Designing a minibinder against a Pseudonocardia phage tail protein

The binder covers a stretch of β-strands and neighbouring loops on a phage tail protein from an unclassified Pseudonocardia. The strands offer mostly polar and acidic side chains, while the loops display aromatic rings, valines and a proline. All structures and changes in binding described here are computed by a model that evaluates predicted interfaces, and none is measured.

Target sequence: MPAFTSLQQRQQQLIRKALNGGIWVAPSSAAAPTAMSSGASSDPAALPANYTDVGYITKDDGASWSRDMDTSDTTSWGAFEPTRRDITSDVTNLKFTMQETKRLSLELSYGVDLSAVTPTATTGEVAFNQASANTTIYRRFLAIMADGVGLDAVYIARFCPRMSITTVDDQSWTDGNELQWPVTGTAFVDPVLGYAVRHFFFGPGWKSQLVAAGFPAAT

Starting binder sequence: GDDDDDDDAELMEELLQQFRQFLRDHYADMLPELAAGAGAAAADDDVDFMEVFPPRVLRASMMQLLAFLKQDKKVKNFPKYKKLAAKQLREFS

Predicted starting complex, target first:
């Protein structure tokens, strides 16, 4: 009788943690990354032009992903269980909370373009109206997590070529914590690229473990 | 049970009108590029976005519409819209 442990095929080295990461934003006109790595070491490649880091985000949320899927069941006379199930909705969201008070945080939180806003020359005061949002601004979002450093580093990236901020959570003005800019973006399909989300797995740690992860070895 | 075909046809028409409006609302900024790829330019108000999008994009966009309708408290016939959308998604091939 084989021991239970001999039936197990667990690989502890494949367990990942998002020990570090970031979120970058670009205008819809920016190039979409087609590769996230370069060289035989599978090191992170330079990002395309005009991708800007949102800065510090809260640790508790990090980059939080959700995928809301729904189905439609077909039932048939005489069958106790559904006879057919079709996926009818599929939406991916990215939630994060920015901690820096700056133009990009304001633009994302208020759904506005502030590039033409000029501070008052004498005071440095910046003012803009919170408009009724009849116009949605679409941007490219890139999130990257990192597990480990150096030759063991594993990176996972998710790229959303057409994302808009669809929800802004409550903001508290208090001395108990830093001012936060909590947002949720919804990924829309880009009709030119043909996808809403693209996934990348890279890094020297990823490359070295391809076969253990169930992929062919890199040649 | 057995649904009235006239009611289903009317609800399908309503679903498709909401879908066209959803595409117009969320993709108007891409209209010049998409219309050029599909043929001769047309007036903005006359363009049927369903005719300029690839079938795979139409499928993905309809699925997003249904996620929005599911959360819209003013929508009353969501279970029927979901059934009708499942039929329409098969047609986008």
């Amino acid at each position: 009788m084989p021991a239970f442990t001999s039936l197990q095929q667990r690989q502890q080295q494949l367990i990942r943690k998002a020990l570090n990461g970031g979120i970058w934003v670009a205008p819809s006109s920016a190039a979409a990354p087609t590769a996230m790595s370069s060289g035989a070491s599978s090191d992170p490649a330079a990002l395309p032009a005009n991708y800007t880091d949102v800065g510090y985000i809260t640790k508790d949320d990090g980059a939080s992903w959700s995928r809301d899927m729904d189905t439609s069941d077909t039932t048939s006379w005489g069958a106790f269980e559904p006879t057919r199930r079709d996926i009818t909705s599929d939406v991916t969201n990215l939630k994060f909370t920015m901690q820096e008070t700056k133009r990009l945080s304001l633009e994302l939180s208020y759904g506005v373009d502030l590039s033409a806003v000029t501070p008052t020359a004498t005071t440095g005061e910046v003012a803009f109206n919170q408009a009724s949002a009849n116009t949605t601004i679409y941007r490219r979002f890139l999130a990257i997590m990192a597990d480990g450093v150096g030759l063991d580093a594993v990176y996972i990236a998710r790229f959303c070529p057409r994302m808009s901020i669809t929800t802004v959570d409550d903001q508290s003005w208090t001395d108990g914590n830093e001012l936060q800019w909590p947002v949720t973006g919804t990924a829309f399909v880009d009709p030119v690229l043909g996808y809403a989300v693209r996934h990348f797995f890279f890094g020297p740690g990823w490359k070295s473990q391809l076969v253990a992860a169930g992929f062919p070895a890199a040649t | 049970g057995d649904d009235d075909d006239d009611d289903d046809a009317e609800l399908m028409e309503e679903l498709l009108q909401q879908f066209r409006q959803f595409l117009r609302d969320h993709y108007a900024d891409m209209l010049p590029e998409l219309a050029a790829g599909a043929g001769a330019a047309a007036a903005d108000d006359d363009v049927d976005f369903m005719e300029v999008f690839p079938p795979r994009v139409l499928r993905a966009s309809m699925m997003q519409l249904l996620a929005f309708l599911k959360q819209d408290k003013k929508v009353k016939n969501f279970p029927k819209y979901k059934k009708l959308a499942a039929k329409q998604l098969r047609e986008f091939s």

The binder has 93 residues and three helices. Helix 1 lies against target Y138, R162 and the F188–P191 segment, helix 2 reaches from that segment to target T88–V91, and helix 3 meets target D70–S72 and D86–T88. Each design is made from, and compared with, the best one so far, called the baseline. Mutated residues always belong to the binder.

1. The mutations are D29N and M63K. D29 forms a salt bridge with target R162, and M63 rests on target T88, S89 and D90. Predicted binding is unchanged, and the baseline stays. N29 still hydrogen-bonds to R162, while K63 covers the same strand and makes a backbone hydrogen bond with D90. Lysine's long hydrocarbon stem can plausibly stand in for methionine.

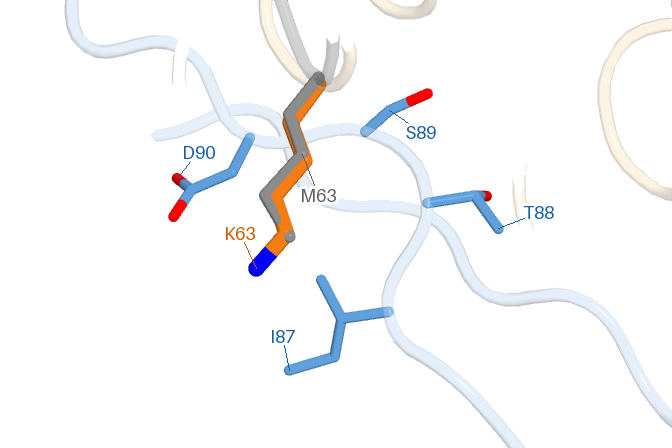
M63K beside target I87, T88, S89 and D90, with the old side chain gray, the new one orange and target residues blue. The close-ups each come from a single predicted structure, whose polar contacts are dashed; a bond that most other predictions lack is treated as absent in the text.

2. F22Y alters a helix 1 ring lying on target F188, and A86M enlarges a helix 3 residue that grazes target S72 and T88. The pair is predicted to be harmful. M86 reaches target D86 and T88, but Y22 nearly loses F188, and the salt bridge from binder R90 to target D86 disappears. The added hydroxyl or the longer side chain may shift the helices.

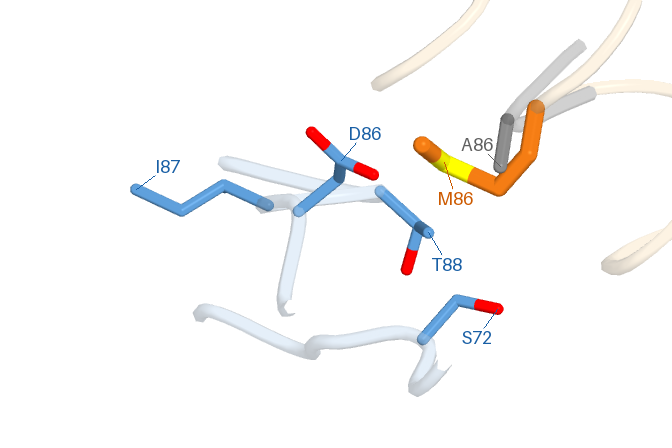
A86M near target S72, D86, I87 and T88.

3. This design combines Y27H and L66R. Y27 lies against target R162, V189 and P191 and hydrogen-bonds to the V189 backbone, while L66 touches target S89. Predicted binding is sharply reduced. No reliable pose emerges, so the cause is uncertain, but histidine may be too short to replace tyrosine, and arginine puts a charge where a nonpolar contact was.

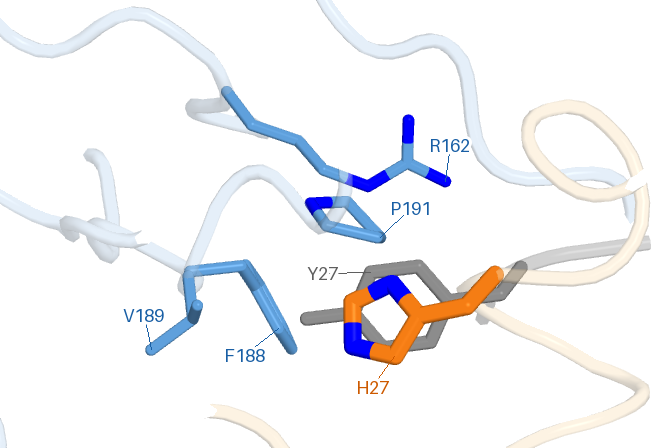
Y27H with target R162, F188, V189 and P191.

4. H26F, Y27E, S61L and K83S come together. H26 hydrogen-bonds to target Y138 and R162 and touches F188, next to Y27 on the target loop. S61 has no stable contact, and K83 only brushes target S72. The design underperforms in silico and cannot be placed with confidence. Removing the polar ring at 26 and the aromatic ring at 27 is a plausible cause, though the mutations cannot be separated.

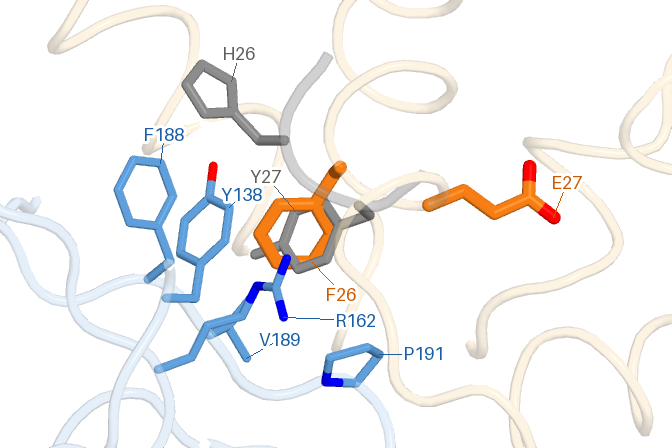
H26F and Y27E laid onto the earlier design's pose, with target Y138, R162, F188, V189 and P191.

5. M30E replaces a methionine lying across target R162 and P191, and R56Q replaces an arginine at the edge of target G194. The result is a poorer predicted binder. E30 gains a salt bridge to R162 and keeps P191, and Q56 settles on G194, but binder M63 and F68 lose target D90 and T186, respectively. A new charge pair evidently does not guarantee a better overall fit.

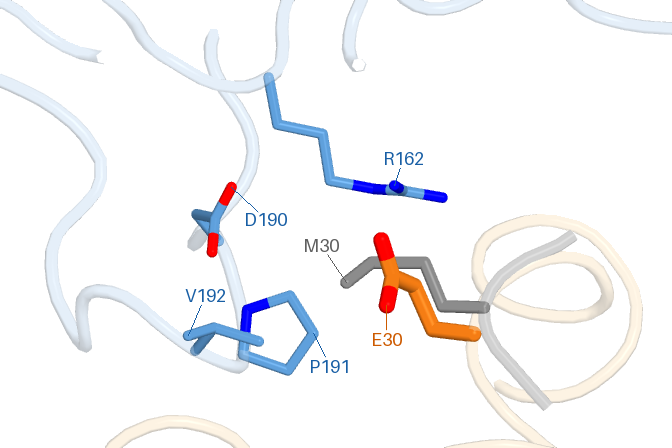
M30E beside target R162, D190, P191 and V192.

6. D29Q changes the salt-bridge partner of target R162, and L34E changes a leucine resting on target P191. Predicted binding is reduced, and the pose becomes uncertain. Since design 1 tolerates a neutral residue at 29, suspicion falls on the glutamate, which is poorly suited to a proline ring. Glutamine's extra length could also matter.

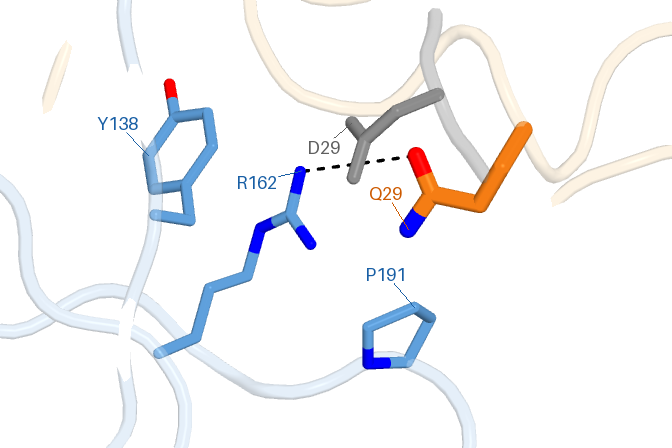
D29Q near target Y138, R162 and P191.

7. The mutations are V57I and K82Y. V57 touches target V189 and P191. K82 forms a salt bridge with target D70, hydrogen-bonds to the T71 backbone and lies along S72 and T88. This design outperforms the baseline in silico and replaces it. I57 extends to target G194, while Y82 trades the salt bridge for packing and hydrogen bonds to target T88 and S89. Binder Q64 also gains a hydrogen bond to the target V189 backbone. Either mutation could account for the gain.

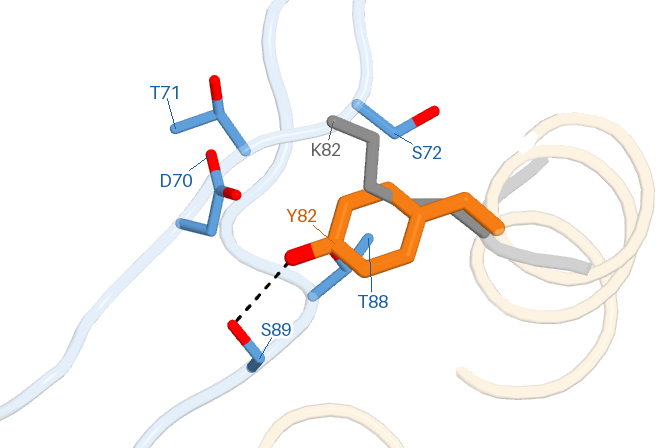
K82Y among target D70, T71, S72, T88 and S89.

8. R56I is paired with Q64N. R56 only skims target P191 and V192, whereas Q64 lies on target F188 and hydrogen-bonds to the backbone of A187 and V189. The design is a far poorer predicted binder, with no dependable pose. Asparagine is one methylene shorter than glutamine and may not span those backbone groups, although I56 could share the blame.

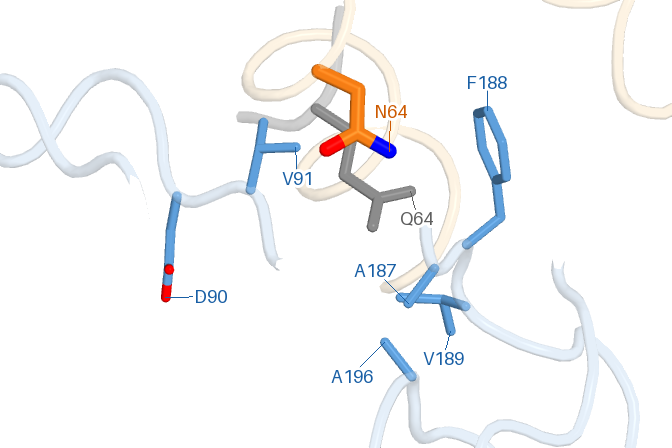
Q64N with target D90, V91, A187, F188, V189 and A196.

9. This design carries D45P, M63L, F78Y and Y82K. D45, in a loop, and F78, in helix 3, make no lasting target contact. M63 covers target I87–D90, and Y82 hydrogen-bonds to target T88 and S89. Predicted binding is improved, and all four mutations enter the baseline. L63 keeps methionine's contacts, and P45 stays off the target. Y78 hydrogen-bonds to target D70 and K82 regains its salt bridge there, although binder K70 loses its own. Pairing a hydroxyl and an amine with this carboxylate is a reasonable, but unisolated, source of the gain.

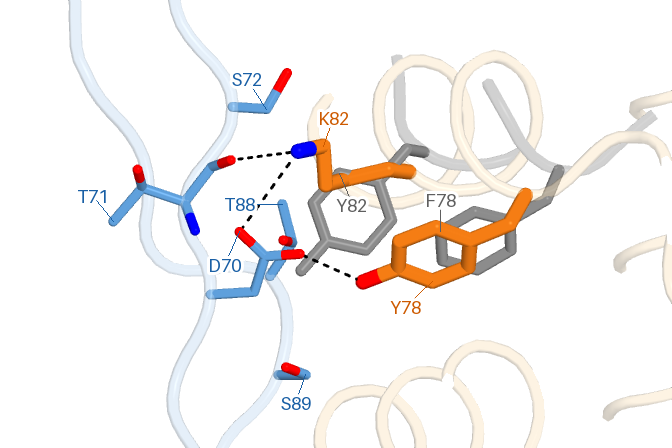
Y82K and F78Y near target D70, T71, S72, T88 and S89.

10. F22W enlarges the ring on target F188, and I57V trims the side chain on target V189, P191 and G194. Together they are predicted to be harmless, but without a gain the baseline stays. W22 keeps F188, and V57 gives up only G194. Unless the effects cancel, both positions allow some variation in size.

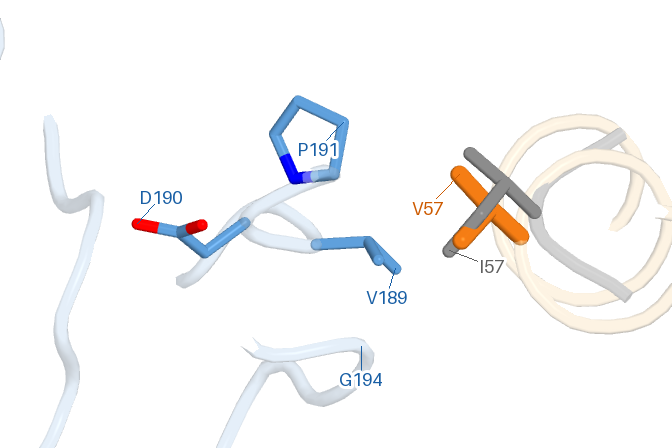
I57V beside target V189, D190, P191 and G194.

11. Y27R replaces the tyrosine on target R162, V189 and P191, and L63K replaces the leucine along target I87–D90. Predicted binding falls steeply, and no trustworthy pose is found. Because lysine at 63 is tolerated in design 1, Y27R is the likelier cause. It removes the ring and brings a positive charge close to target R162.

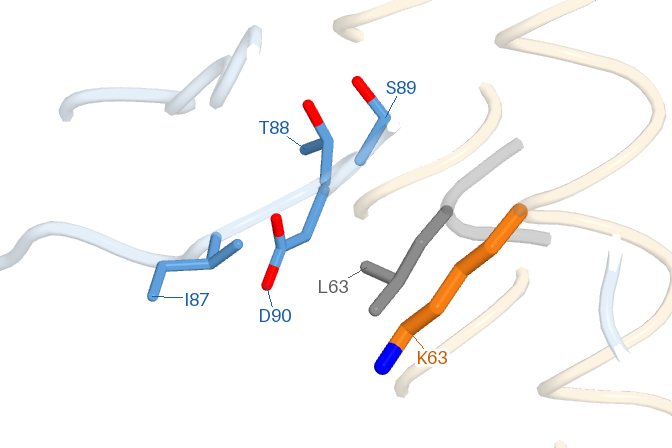
L63K along target I87, T88, S89 and D90.

12. The mutations are D6E, Q18R, M30I and I57V. D6 and Q18 have no persistent target contact, M30 spans target R162 and P191, and I57 sits on target V189, P191 and G194. The design underperforms badly in silico, leaving its pose unresolved. Valine at 57 is tolerated elsewhere, which points toward M30I: a β-branched side chain may lack methionine's flexible reach. Effects of the other mutations cannot be excluded.

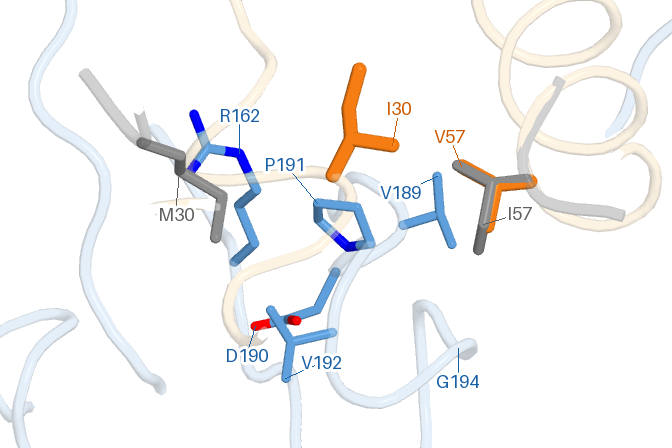
I57V and M30I laid onto the earlier design's pose, with target R162, V189, D190, P191, V192 and G194.

13. A60L and S61I enlarge neighbouring residues in helix 2. A60 touches target V189, which S61 scarcely reaches. The pair is predicted to be helpful and is carried forward. Both L60 and I61 now press against V189, probably shielding more of this hydrophobic side chain from water.

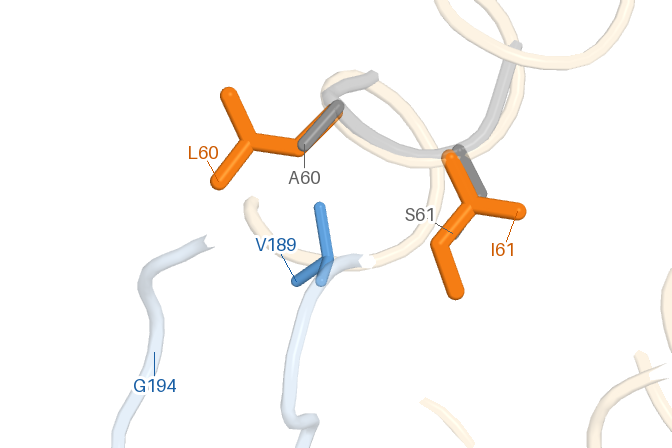
A60L and S61I near target V189 and G194.

14. H26E changes the histidine that meets target Y138, R162 and F188, and K82Y changes the lysine paired with target D70. The design is a poorer predicted binder. E26 preserves the histidine's contacts, but Y82 now just grazes target S72 and T88, without the hydrogen bonds seen in design 7. Giving up the D70 salt bridge for so little may explain the loss, though the new charge at 26 could contribute.

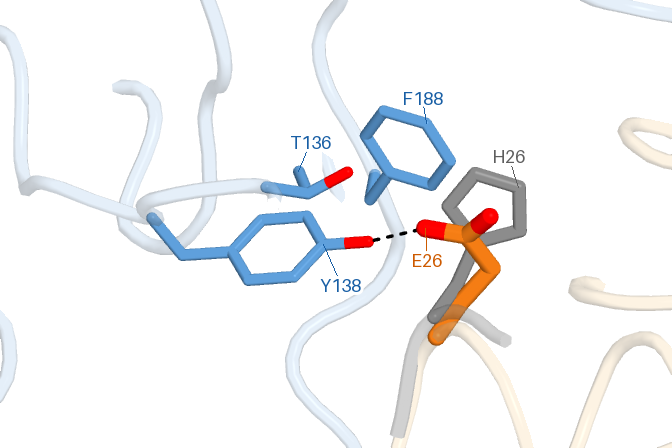
H26E beside target T136, Y138 and F188.

15. L34N and I57M both alter residues touching target P191, with I57 also on G194. Predicted binding is reduced. N34 leaves the target, M57 keeps only G194, and binder I61 loses target V189. As in design 6, a polar residue at 34 accompanies a loss, which suggests that the proline needs hydrophobic cover.

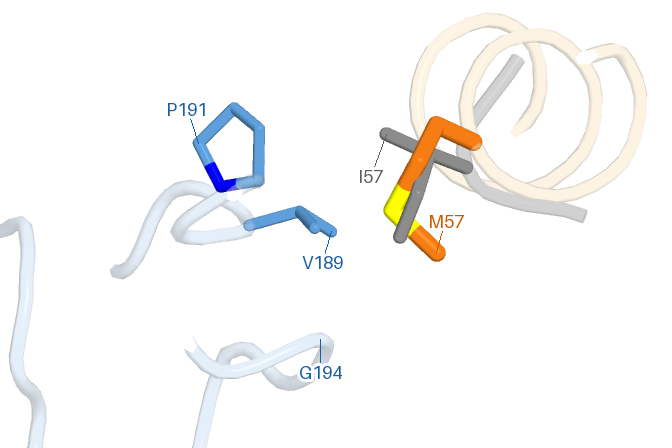
I57M with target V189, P191 and G194.

16. R56K is combined with Q64N. In this baseline R56 hydrogen-bonds to the backbone of target G194, and Q64 to that of target A187 and V189. The combination is predicted to be harmful. K56 makes no stable contact, N64 keeps the V189 bond but misses A187, and binder Y27 loses its own bond to V189. Together with design 8, this suggests that side-chain reach matters, although position 56 changes in both.

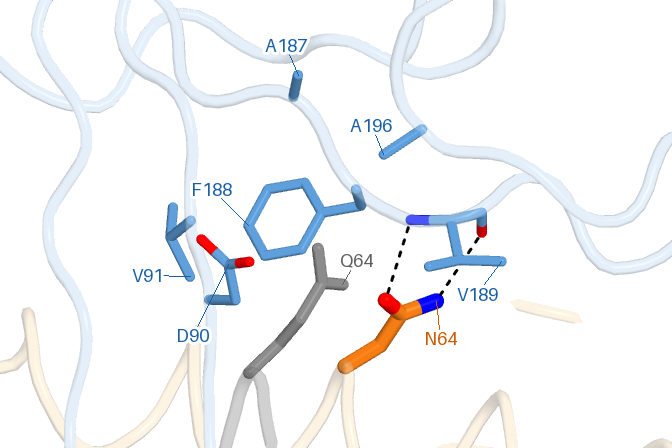
Q64N near target D90, V91, A187, F188, V189 and A196.

17. M62F and L66M lie in helix 2, where M62 brushes target T88 and L66 rests on target T88 and S89. The design outperforms in silico and becomes the baseline. M66 touches the same residues as leucine, and F62 has no lasting target contact. The contacts do not explain the improvement.

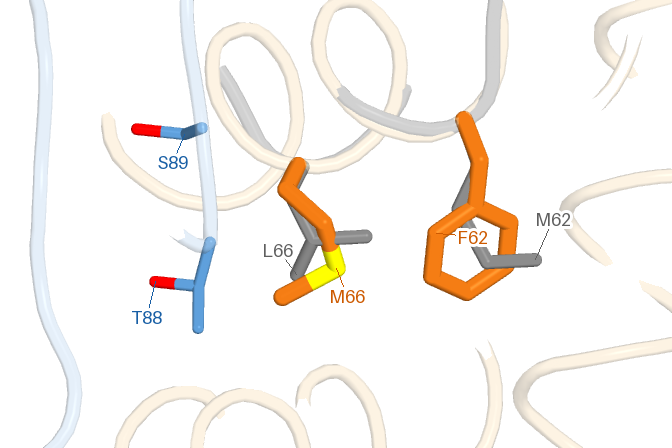
L66M and M62F beside target T88 and S89.

18. L60A shrinks a residue on target V189, and L89Q makes a residue on target T88 polar. Predicted binding is unchanged, so the baseline is retained. A60 still touches V189, while Q89 drifts off the target. Both leucines seem dispensable, hinting that I61 supplies more of the gain in design 13.

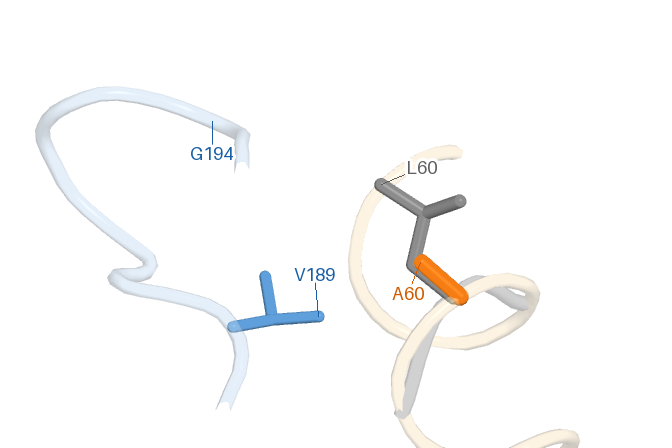
L60A near target V189 and G194.

The best design overall is design 17, a far better predicted binder than the start, with a confidently modelled interface. It carries D45P, V57I, A60L, S61I, M62F, M63L, L66M and F78Y, and has the original lysine at 82.

Final binder sequence: GDDDDDDDAELMEELLQQFRQFLRDHYADMLPELAAGAGAAAADPDVDFMEVFPPRILRLIFLQLMAFLKQDKKVKNYPKYKKLAAKQLREFS

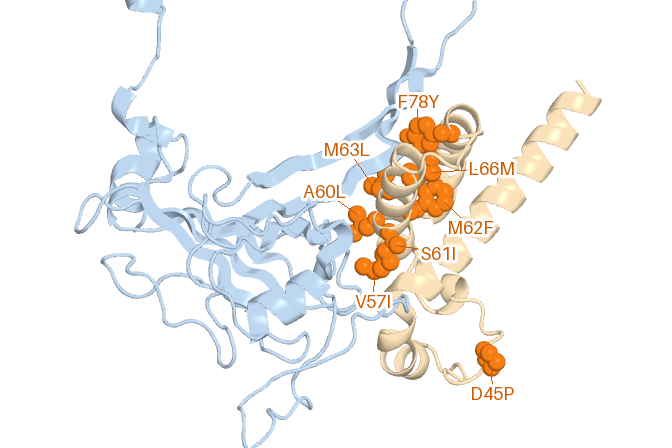
The whole final complex, with the target pale blue, the binder pale orange and side chains that differ from the start as orange spheres.

Although mutations made in groups leave individual roles uncertain, the predictions favor hydrophobic cover for target F188, V189 and P191. Binder position 22 suits phenylalanine or tryptophan, 30 methionine, 34 leucine, 57 isoleucine or valine, and 61 isoleucine. Within that cover, binder Y27 and Q64 supply hydrogen bonds to the target backbone, as does R56 at the edge, while H26 engages target Y138 and R162.

Along the target strands, the predictions favor leucine or methionine at binder positions 63 and 66, and Y78 with K82 facing target D70. Binder positions 29, 60 and 89 appear more forgiving. The changes to avoid are those that accompany predicted losses: replacing Y27 or M30, shortening Q64, and putting polar side chains at position 34 beside target P191.